# Designing a minibinder against a HigA2-like helix-turn-helix protein

An arginine stands at the start of a short helix in the target, a bacterial HigA2-like helix-turn-helix domain-containing protein. Its side chain offers a positive charge, hydrogen-bond donors and a long aliphatic stem, and a 94-residue minibinder lies against it. All structures and binding effects described here are computed, and none is measured experimentally.

Target sequence: MTDNPHTGSSFDDFLESEGLYTECTAIAIKRVLARQLAEEMKKQNLTKTEMARQMQTSRAQLDRLLDPEKTGVSIETITRAASVVGRQLRIELV

Starting binder: LSKFAKNILNDYAQGDVGEEDFDDQIEFFLEIAGEAKTKKEKKKLYKEYTVVLEKIKQFLLNKEKDPKERAKMEKRLTKKIEKFKKKMEKIIAQ

Predicted starting complex, target first:
């Protein structure tokens, strides 16, 4: 595989701007996760109080998990949330 | 303390939540206790949640280094815990 500096650099910039990269940032992953959890809570009629109680955590910690811009949540917290809504979390390095 | 209580205390120890979240913590506890089905369970939650709120208060006070601000914080948090106790007594009496 060869990168032409002029073509490769311009092509790499294009891929980034078009979202063709398979790369994910912490924020992108968090936005997807927060949306999926909020959708599951709505589908199952889970209030924040009931969700936090079942996760055995504070509502404030749940709010951090549901905030698409707050990436500093632990894998343990995410795993407990997935368990409460009956979903599986799959994480792999690609 | 229950696993639920220990997890909440850990949220405060990790700095994920602070004094600004104390009112919501109280309302969360009151909501859970209000949904309890028996007076015996409500009394058990009253005892446990009072202990947890007192421990949160001590943790928050230990983080405040300025003696004047610590004294102000102690007054605020003590008053909030007393209001919690009064509300719990009403919930138990229902």
């Amino acid at each position: 595989m060869t990168d032409n500096p002029h073509t490769g650099s311009s092509f790499d910039d294009f891929l980034e701007s078009e979202g063709l990269y398979t790369e994910c940032t912490a924020i992108a992953i968090k936005r997807v996760l927060a949306r999926q959890l909020a959708e599951e809570m709505k589908k199952q009629n889970l209030t924040k109080t009931e969700m936090a109680r079942q996760m055995q955590t504070s509502r404030a910690q749940l709010d951090r998990l549901l905030d698409p811009e707050k990436t500093g949540v632990s894998i343990e917290t995410i795993t407990r949330a997935a368990s409460v809504v009956g979903r599986q979390l799959r994480i792999e390095l690609v | 303390l229950s696993k639920f209580a220990k997890n909440i205390l850990n949220d405060y120890a990790q700095g994920d939540v602070g004094e600004e979240d104390f009112d919501d913590q109280i309302e969360f506890f009151l909501e859970i206790a209000g949904e309890a089905k028996t007076k015996k369970e409500k009394k058990k939650l009253y005892k446990e949640y009072t202990v947890v709120l007192e421990k949160i208060k001590q943790f928050l006070l230990n983080k405040e280094k300025d003696p004047k601000e610590r004294a102000k914080m102690e007054k605020r948090l003590t008053k909030k815990i007393e209001k919690f106790k009064k509300k719990m007594e009403k919930i138990i009496a229902q």

The binder's first helix meets target Q56 to Q61, its following loop reaches target R64, and its second helix crosses target T49, R53 and that arginine, R59. Every edit is made in the binder, and each mutant is compared with the parent sequence, the best design so far.

## 1. F28->S/N62->D

The F28->S/N62->D mutant is predicted to lose much of its affinity. In the binder's second helix, F28 rests against target T49, A52, S58 and R59, while N62, in the third, has no stable contact. No reliable complex emerges. Removing the ring may cost packing that this particular parent needs, but the edits are not separated.

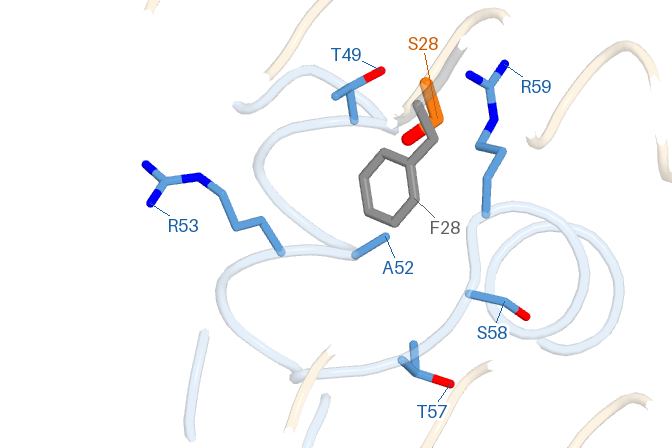
F28->S near target T49, A52, S58 and R59, with the old side chain gray, the new one orange and target residues blue. Throughout, dashed lines are the polar contacts of just the one model drawn; a bond that most other predictions lack is treated as absent in the text.

## 2. G15->L/D24->N/Q25->E

For predicted binding, G15->L/D24->N/Q25->E is highly beneficial. In the loop, L15 covers target A60, Q61 and R64, where glycine had no lasting contact. E25 replaces a glutamine that only grazed target S58; it lies against S58 and R59 and hydrogen-bonds to the backbone of R59 and A60. A carboxylate suits the free amide groups at the start of a helix, which plausibly contributes.

N24 gives up the aspartate's salt bridge and backbone hydrogen bond with target R59. Elsewhere, binder Y12 gains contact with target A60, and D11 trades its hydrogen bond to target Q61 for one to the S58 backbone. The three edits share the credit and enter the parent sequence together.

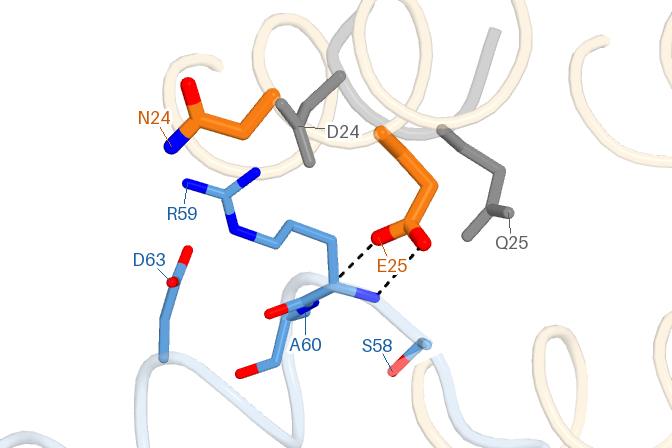
Q25->E and D24->N beside target S58, R59, A60 and D63.

## 3. D16->W/F28->Y/E31->L

With D16->W/F28->Y/E31->L, the binder is expected to bind far more weakly than the parent sequence. W16 preserves a backbone hydrogen bond with target R64, and Y28 adds bonds to the backbone of target A52, R53 and T57. L31 still touches target T49 but cannot hydrogen-bond to it as glutamate does. That loss, or the removal of two acids facing a basic surface, may outweigh the added contacts.

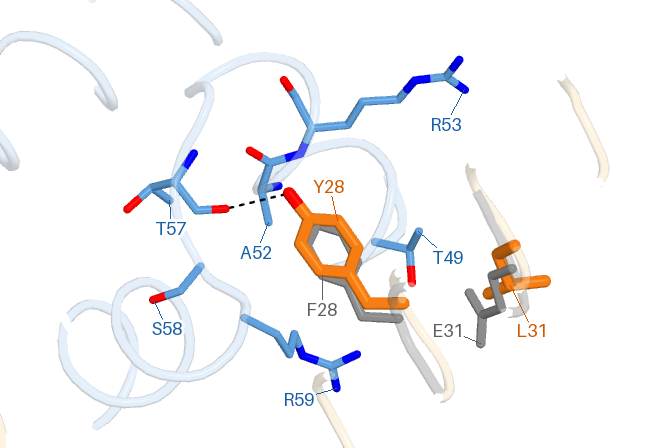
F28->Y and E31->L near target T49, A52, R53, T57 and R59.

## 4. I8->F/E31->I/E35->A

Mutant I8->F/E31->I/E35->A behaves in the model as a severely compromised binder, with no dependable placement on the target. In the parent, I8 sits against target S58, E31 hydrogen-bonds to target T49, and E35 pairs with target R53. The ring may crowd S58, and neither isoleucine nor alanine can supply the polar interactions.

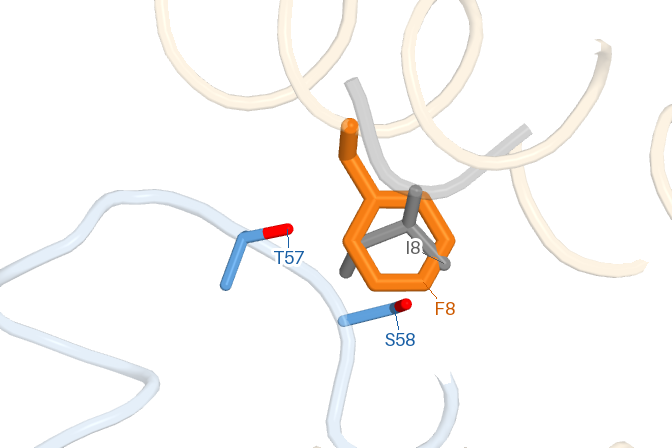
I8->F beside target T57 and S58.

## 5. F4->L/D11->L/V17->S

As a result of F4->L/D11->L/V17->S, predicted affinity decreases sharply. L4 stays against target Q56, and S17 loses the valine's faint contacts with target A60 and R64. In the first helix, L11 merely touches target T57, where aspartate hydrogen-bonds to both T57 and S58. Binder Y12 and L15 also lose contact with target A60, suggesting that D11 helps seat this end of the interface.

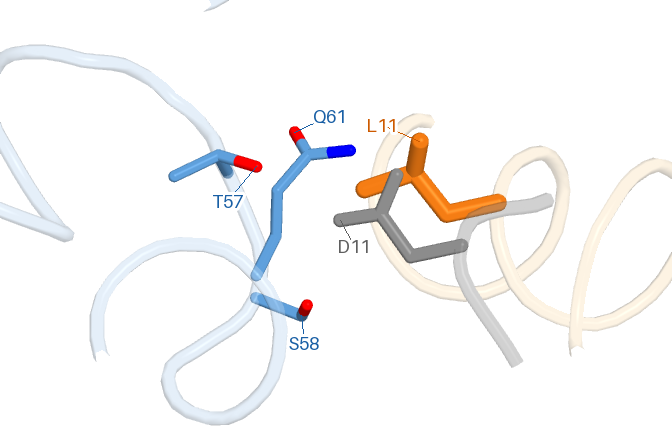
D11->L beside target T57, S58 and Q61.

## 6. D11->E/E25->N

The model suggests that D11->E/E25->N greatly hinders recognition of the target, and it yields no trustworthy complex. E11 keeps the charge but may overreach target T57 and S58. N25, shorter and neutral, may fall short of the backbone of target R59 and A60. Either mismatch could be responsible.

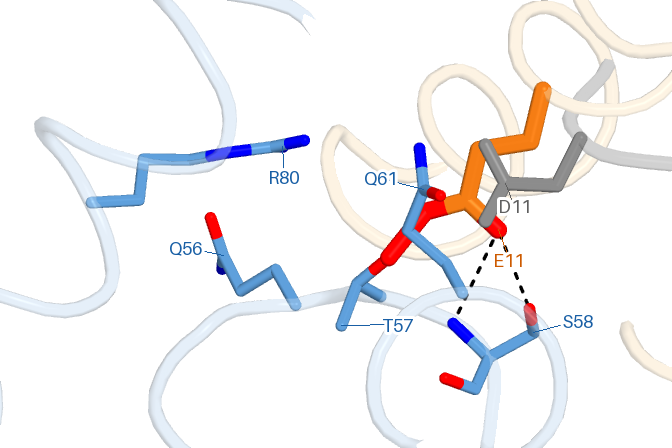
D11->E among target Q56, T57, S58, Q61 and R80.

## 7. V17->Y/E25->K/E35->K

The V17->Y/E25->K/E35->K mutant is expected to suffer a large loss of affinity, and its position on the target is unresolved. Lysines replace the acids facing target R59 and R53, so repulsion is a likely cause. K25 also cannot accept hydrogen bonds from the target backbone, while Y17 adds bulk at a marginal loop contact.

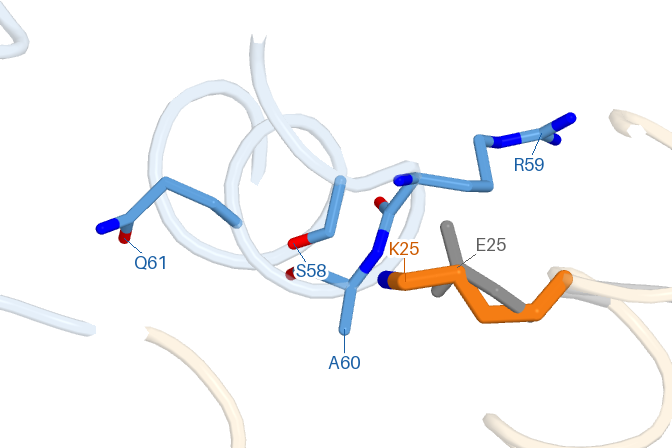
E25->K, laid onto the earlier design's pose, near target S58, R59, A60 and Q61.

## 8. N7->H/E25->H/E31->L

For computed binding, N7->H/E25->H/E31->L is very harmful, leaving no credible binding mode. Each replaced residue forms a hydrogen bond with the target: N7 to the Q56 backbone, E25 to the R59 and A60 backbone, and E31 to T49. Histidine probably reproduces the first two geometries poorly, and leucine has no polar group.

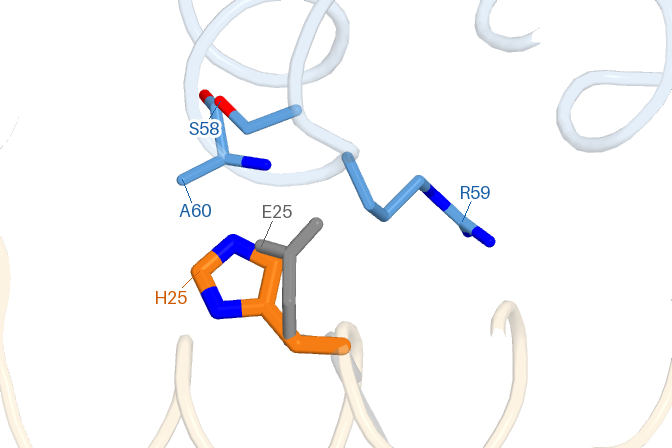
E25->H, laid onto the earlier design's pose, near target S58, R59 and A60.

## 9. K3->Q/V17->A

With K3->Q/V17->A, the binder is predicted to bind more strongly than the parent sequence. Position 3, in the first helix, has no stable target contact before or after. In the loop, A17 only brushes target R64, where valine brushed A60 as well. The contacts do not explain the gain, although shedding a positive charge may help against an arginine-rich site. Both edits join the parent sequence.

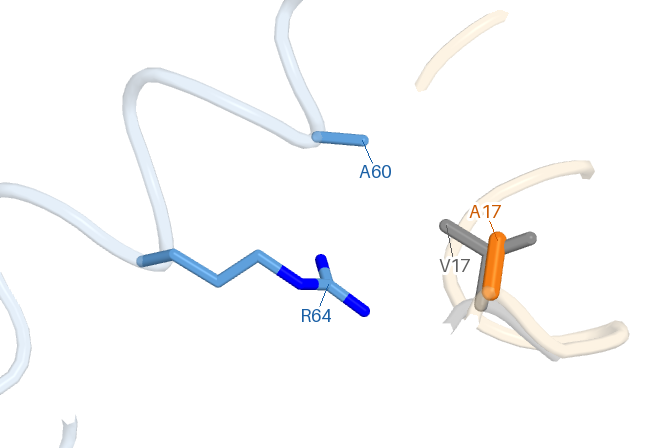
V17->A near target A60 and R64.

## 10. F4->L/A17->K/E25->Y

Mutant F4->L/A17->K/E25->Y is modelled as a much poorer binder, without a reliable docked position. L4 offers less surface to target Q56, and K17 brings a positive charge toward target R64. Y25 puts a bulky ring where the carboxylate meets the target's R59 and A60 backbone, which seems a poor exchange.

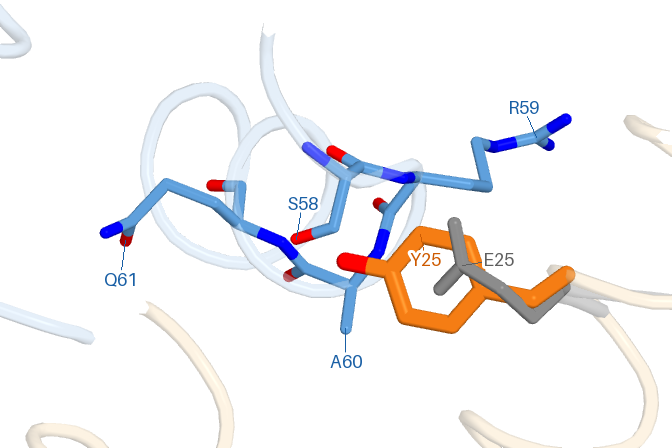
E25->Y, laid onto the earlier design's pose, near target S58, R59, A60 and Q61.

## 11. A5->G/F59->I

After A5->G/F59->I, predicted affinity roughly holds. These binder positions, in the first and third helices, make no lasting contact with the target in either form, which is consistent with the neutral result. The parent sequence is retained.

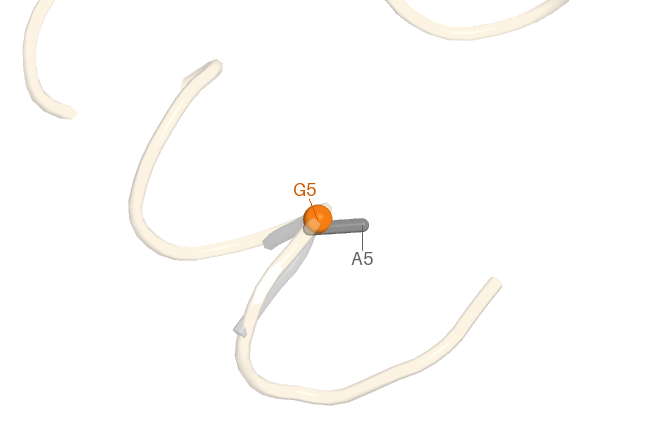
A5->G, with no target residue close enough to be drawn.

## 12. D21->K/E25->Y/I32->W

The model suggests that D21->K/E25->Y/I32->W strongly impairs recognition, and no convincing complex forms. In the parent's second helix, D21 rests on target A60 and forms a salt bridge with target R64, which lysine would turn into repulsion. Y25 again removes the carboxylate, and W32 may be too large where isoleucine just reaches target T49 and R53.

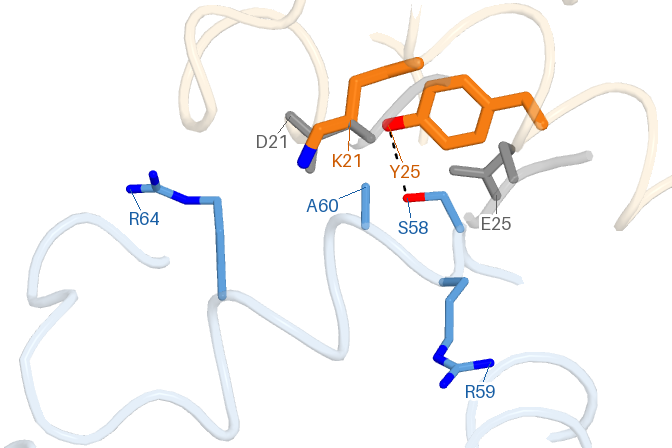
E25->Y and D21->K near target S58, R59, A60 and R64.

## 13. Y12->L/D21->E/E31->S

The Y12->L/D21->E/E31->S mutant is predicted to lose a great deal of affinity, and its placement is uncertain. Binder Y12 and D21 both lie against target A60, so a smaller residue at one and a longer one at the other may spoil that fit. S31 may be too short to reach target T49. Keeping D11 and E25 is evidently insufficient.

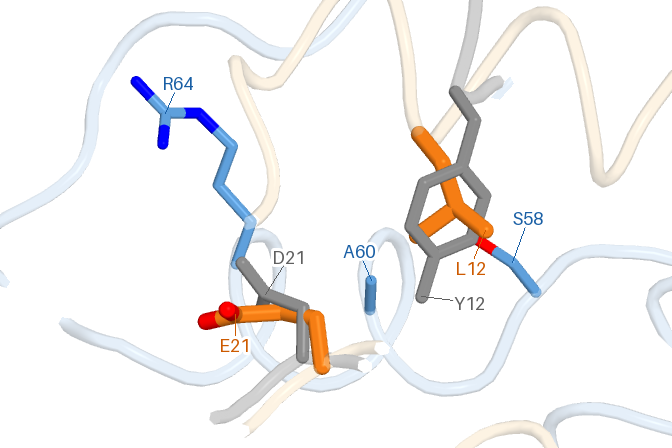
D21->E and Y12->L near target S58, A60 and R64.

## 14. F4->N/E25->Y/F28->D

For modelled binding, F4->N/E25->Y/F28->D is highly detrimental, with no well-defined complex. The mutant removes the rings that meet target Q56 and target T49, A52 and R59. Because it also lacks E25, whose replacement has accompanied a large predicted loss each time, it says little about either ring alone.

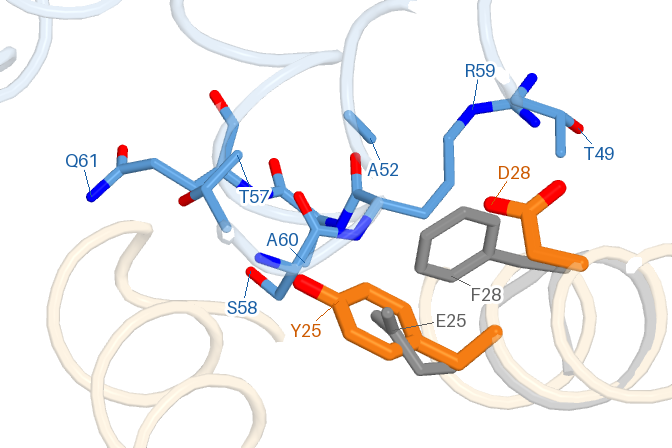
F28->D and E25->Y, laid onto the earlier design's pose, near target T49, A52, S58, R59 and A60.

## 15. F28->S/G34->A/N62->D

With F28->S/G34->A/N62->D, the binder is expected to bind more strongly than the parent sequence. S28 exchanges the ring's broad packing for hydrogen bonds to target T49 and R59. Binder N24 now rests on R59 and hydrogen-bonds to target D63, and F4 reaches target R53, although E35 loses its salt bridge there. A34 and D62 make no steady target contact; alanine may stabilize the second helix.

Two of these edits made up the first mutant. Their different fate here may reflect anchoring gained since then, notably through L15 and E25, or the accompanying G34->A. All three are carried forward.

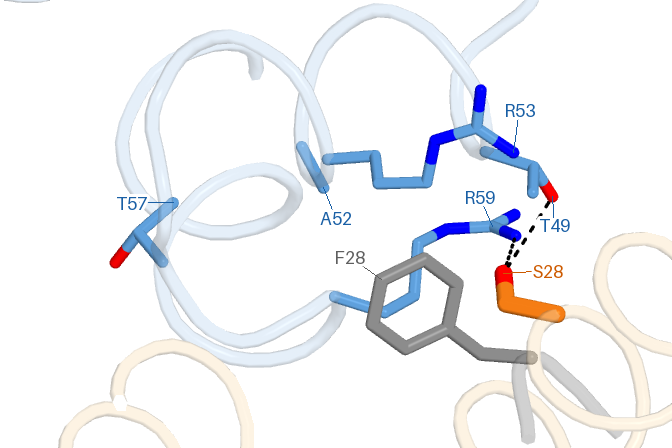
F28->S among target T49, A52, R53, T57 and R59.

## 16. D11->S/L15->Y/S28->Q

Mutant D11->S/L15->Y/S28->Q behaves computationally as a badly weakened binder and finds no reliable position. S11 lacks the charge and reach that aspartate presents to target T57 and S58. Y15 may crowd target A60, Q61 and R64, and Q28 may be too long to bridge target T49 and R59.

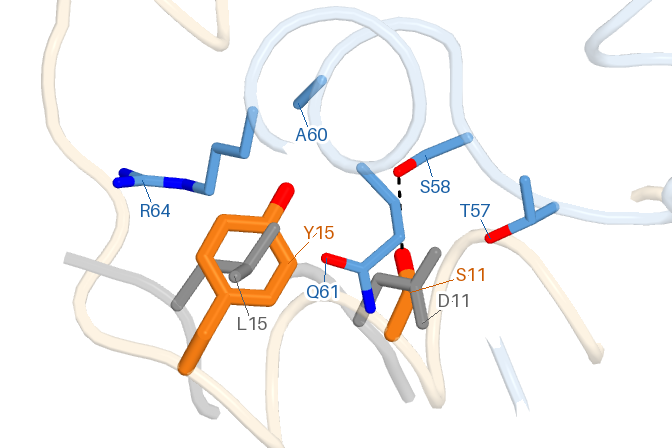
L15->Y and D11->S near target T57, S58, A60, Q61 and R64.

## The resulting design and what the target favors

The best design is mutant 15, which combines K3->Q/G15->L/V17->A/D24->N/Q25->E/F28->S/G34->A/N62->D. It is predicted to bind far better than the starting binder, with a confidently modelled interface.

Final binder: LSQFAKNILNDYAQLDAGEEDFDNEIESFLEIAAEAKTKKEKKKLYKEYTVVLEKIKQFLLDKEKDPKERAKMEKRLTKKIEKFKKKMEKIIAQ

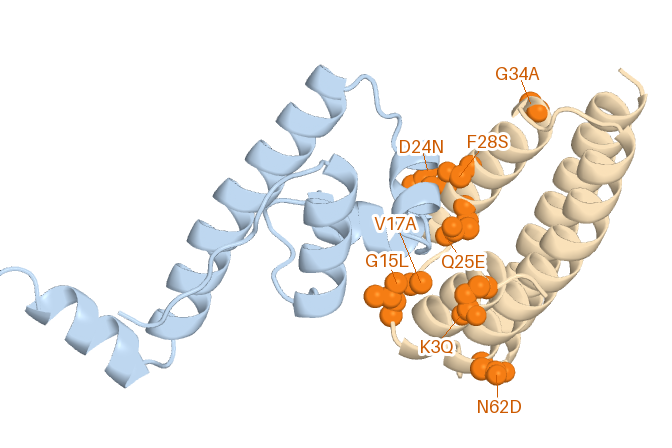
The whole final complex, with the target pale blue, the binder pale orange and side chains that differ from the start as orange spheres.

The predictions favor acids of the right length around the target's loop and the helix that follows it: aspartate at binder position 11 for target T57 and S58, and glutamate at 25 for the backbone of target R59 and A60. Glutamate at 31 serves target T49. Every mutant replacing one of these fares much worse, though always alongside other edits.

Around them, the favored design has nonpolar packing from F4 on target R53 and Q56, I8 on target S58, Y12 and L15 on target A60, and I32 on target T49 and R53. Short polar side chains complete the interface, with N7 bonding to target Q56, N24 to target D63 and, in this background, S28 to target T49 and R59. The predictions argue against lysines facing the target's arginines, added bulk at close contacts, and nonpolar replacements for the hydrogen-bonding acids.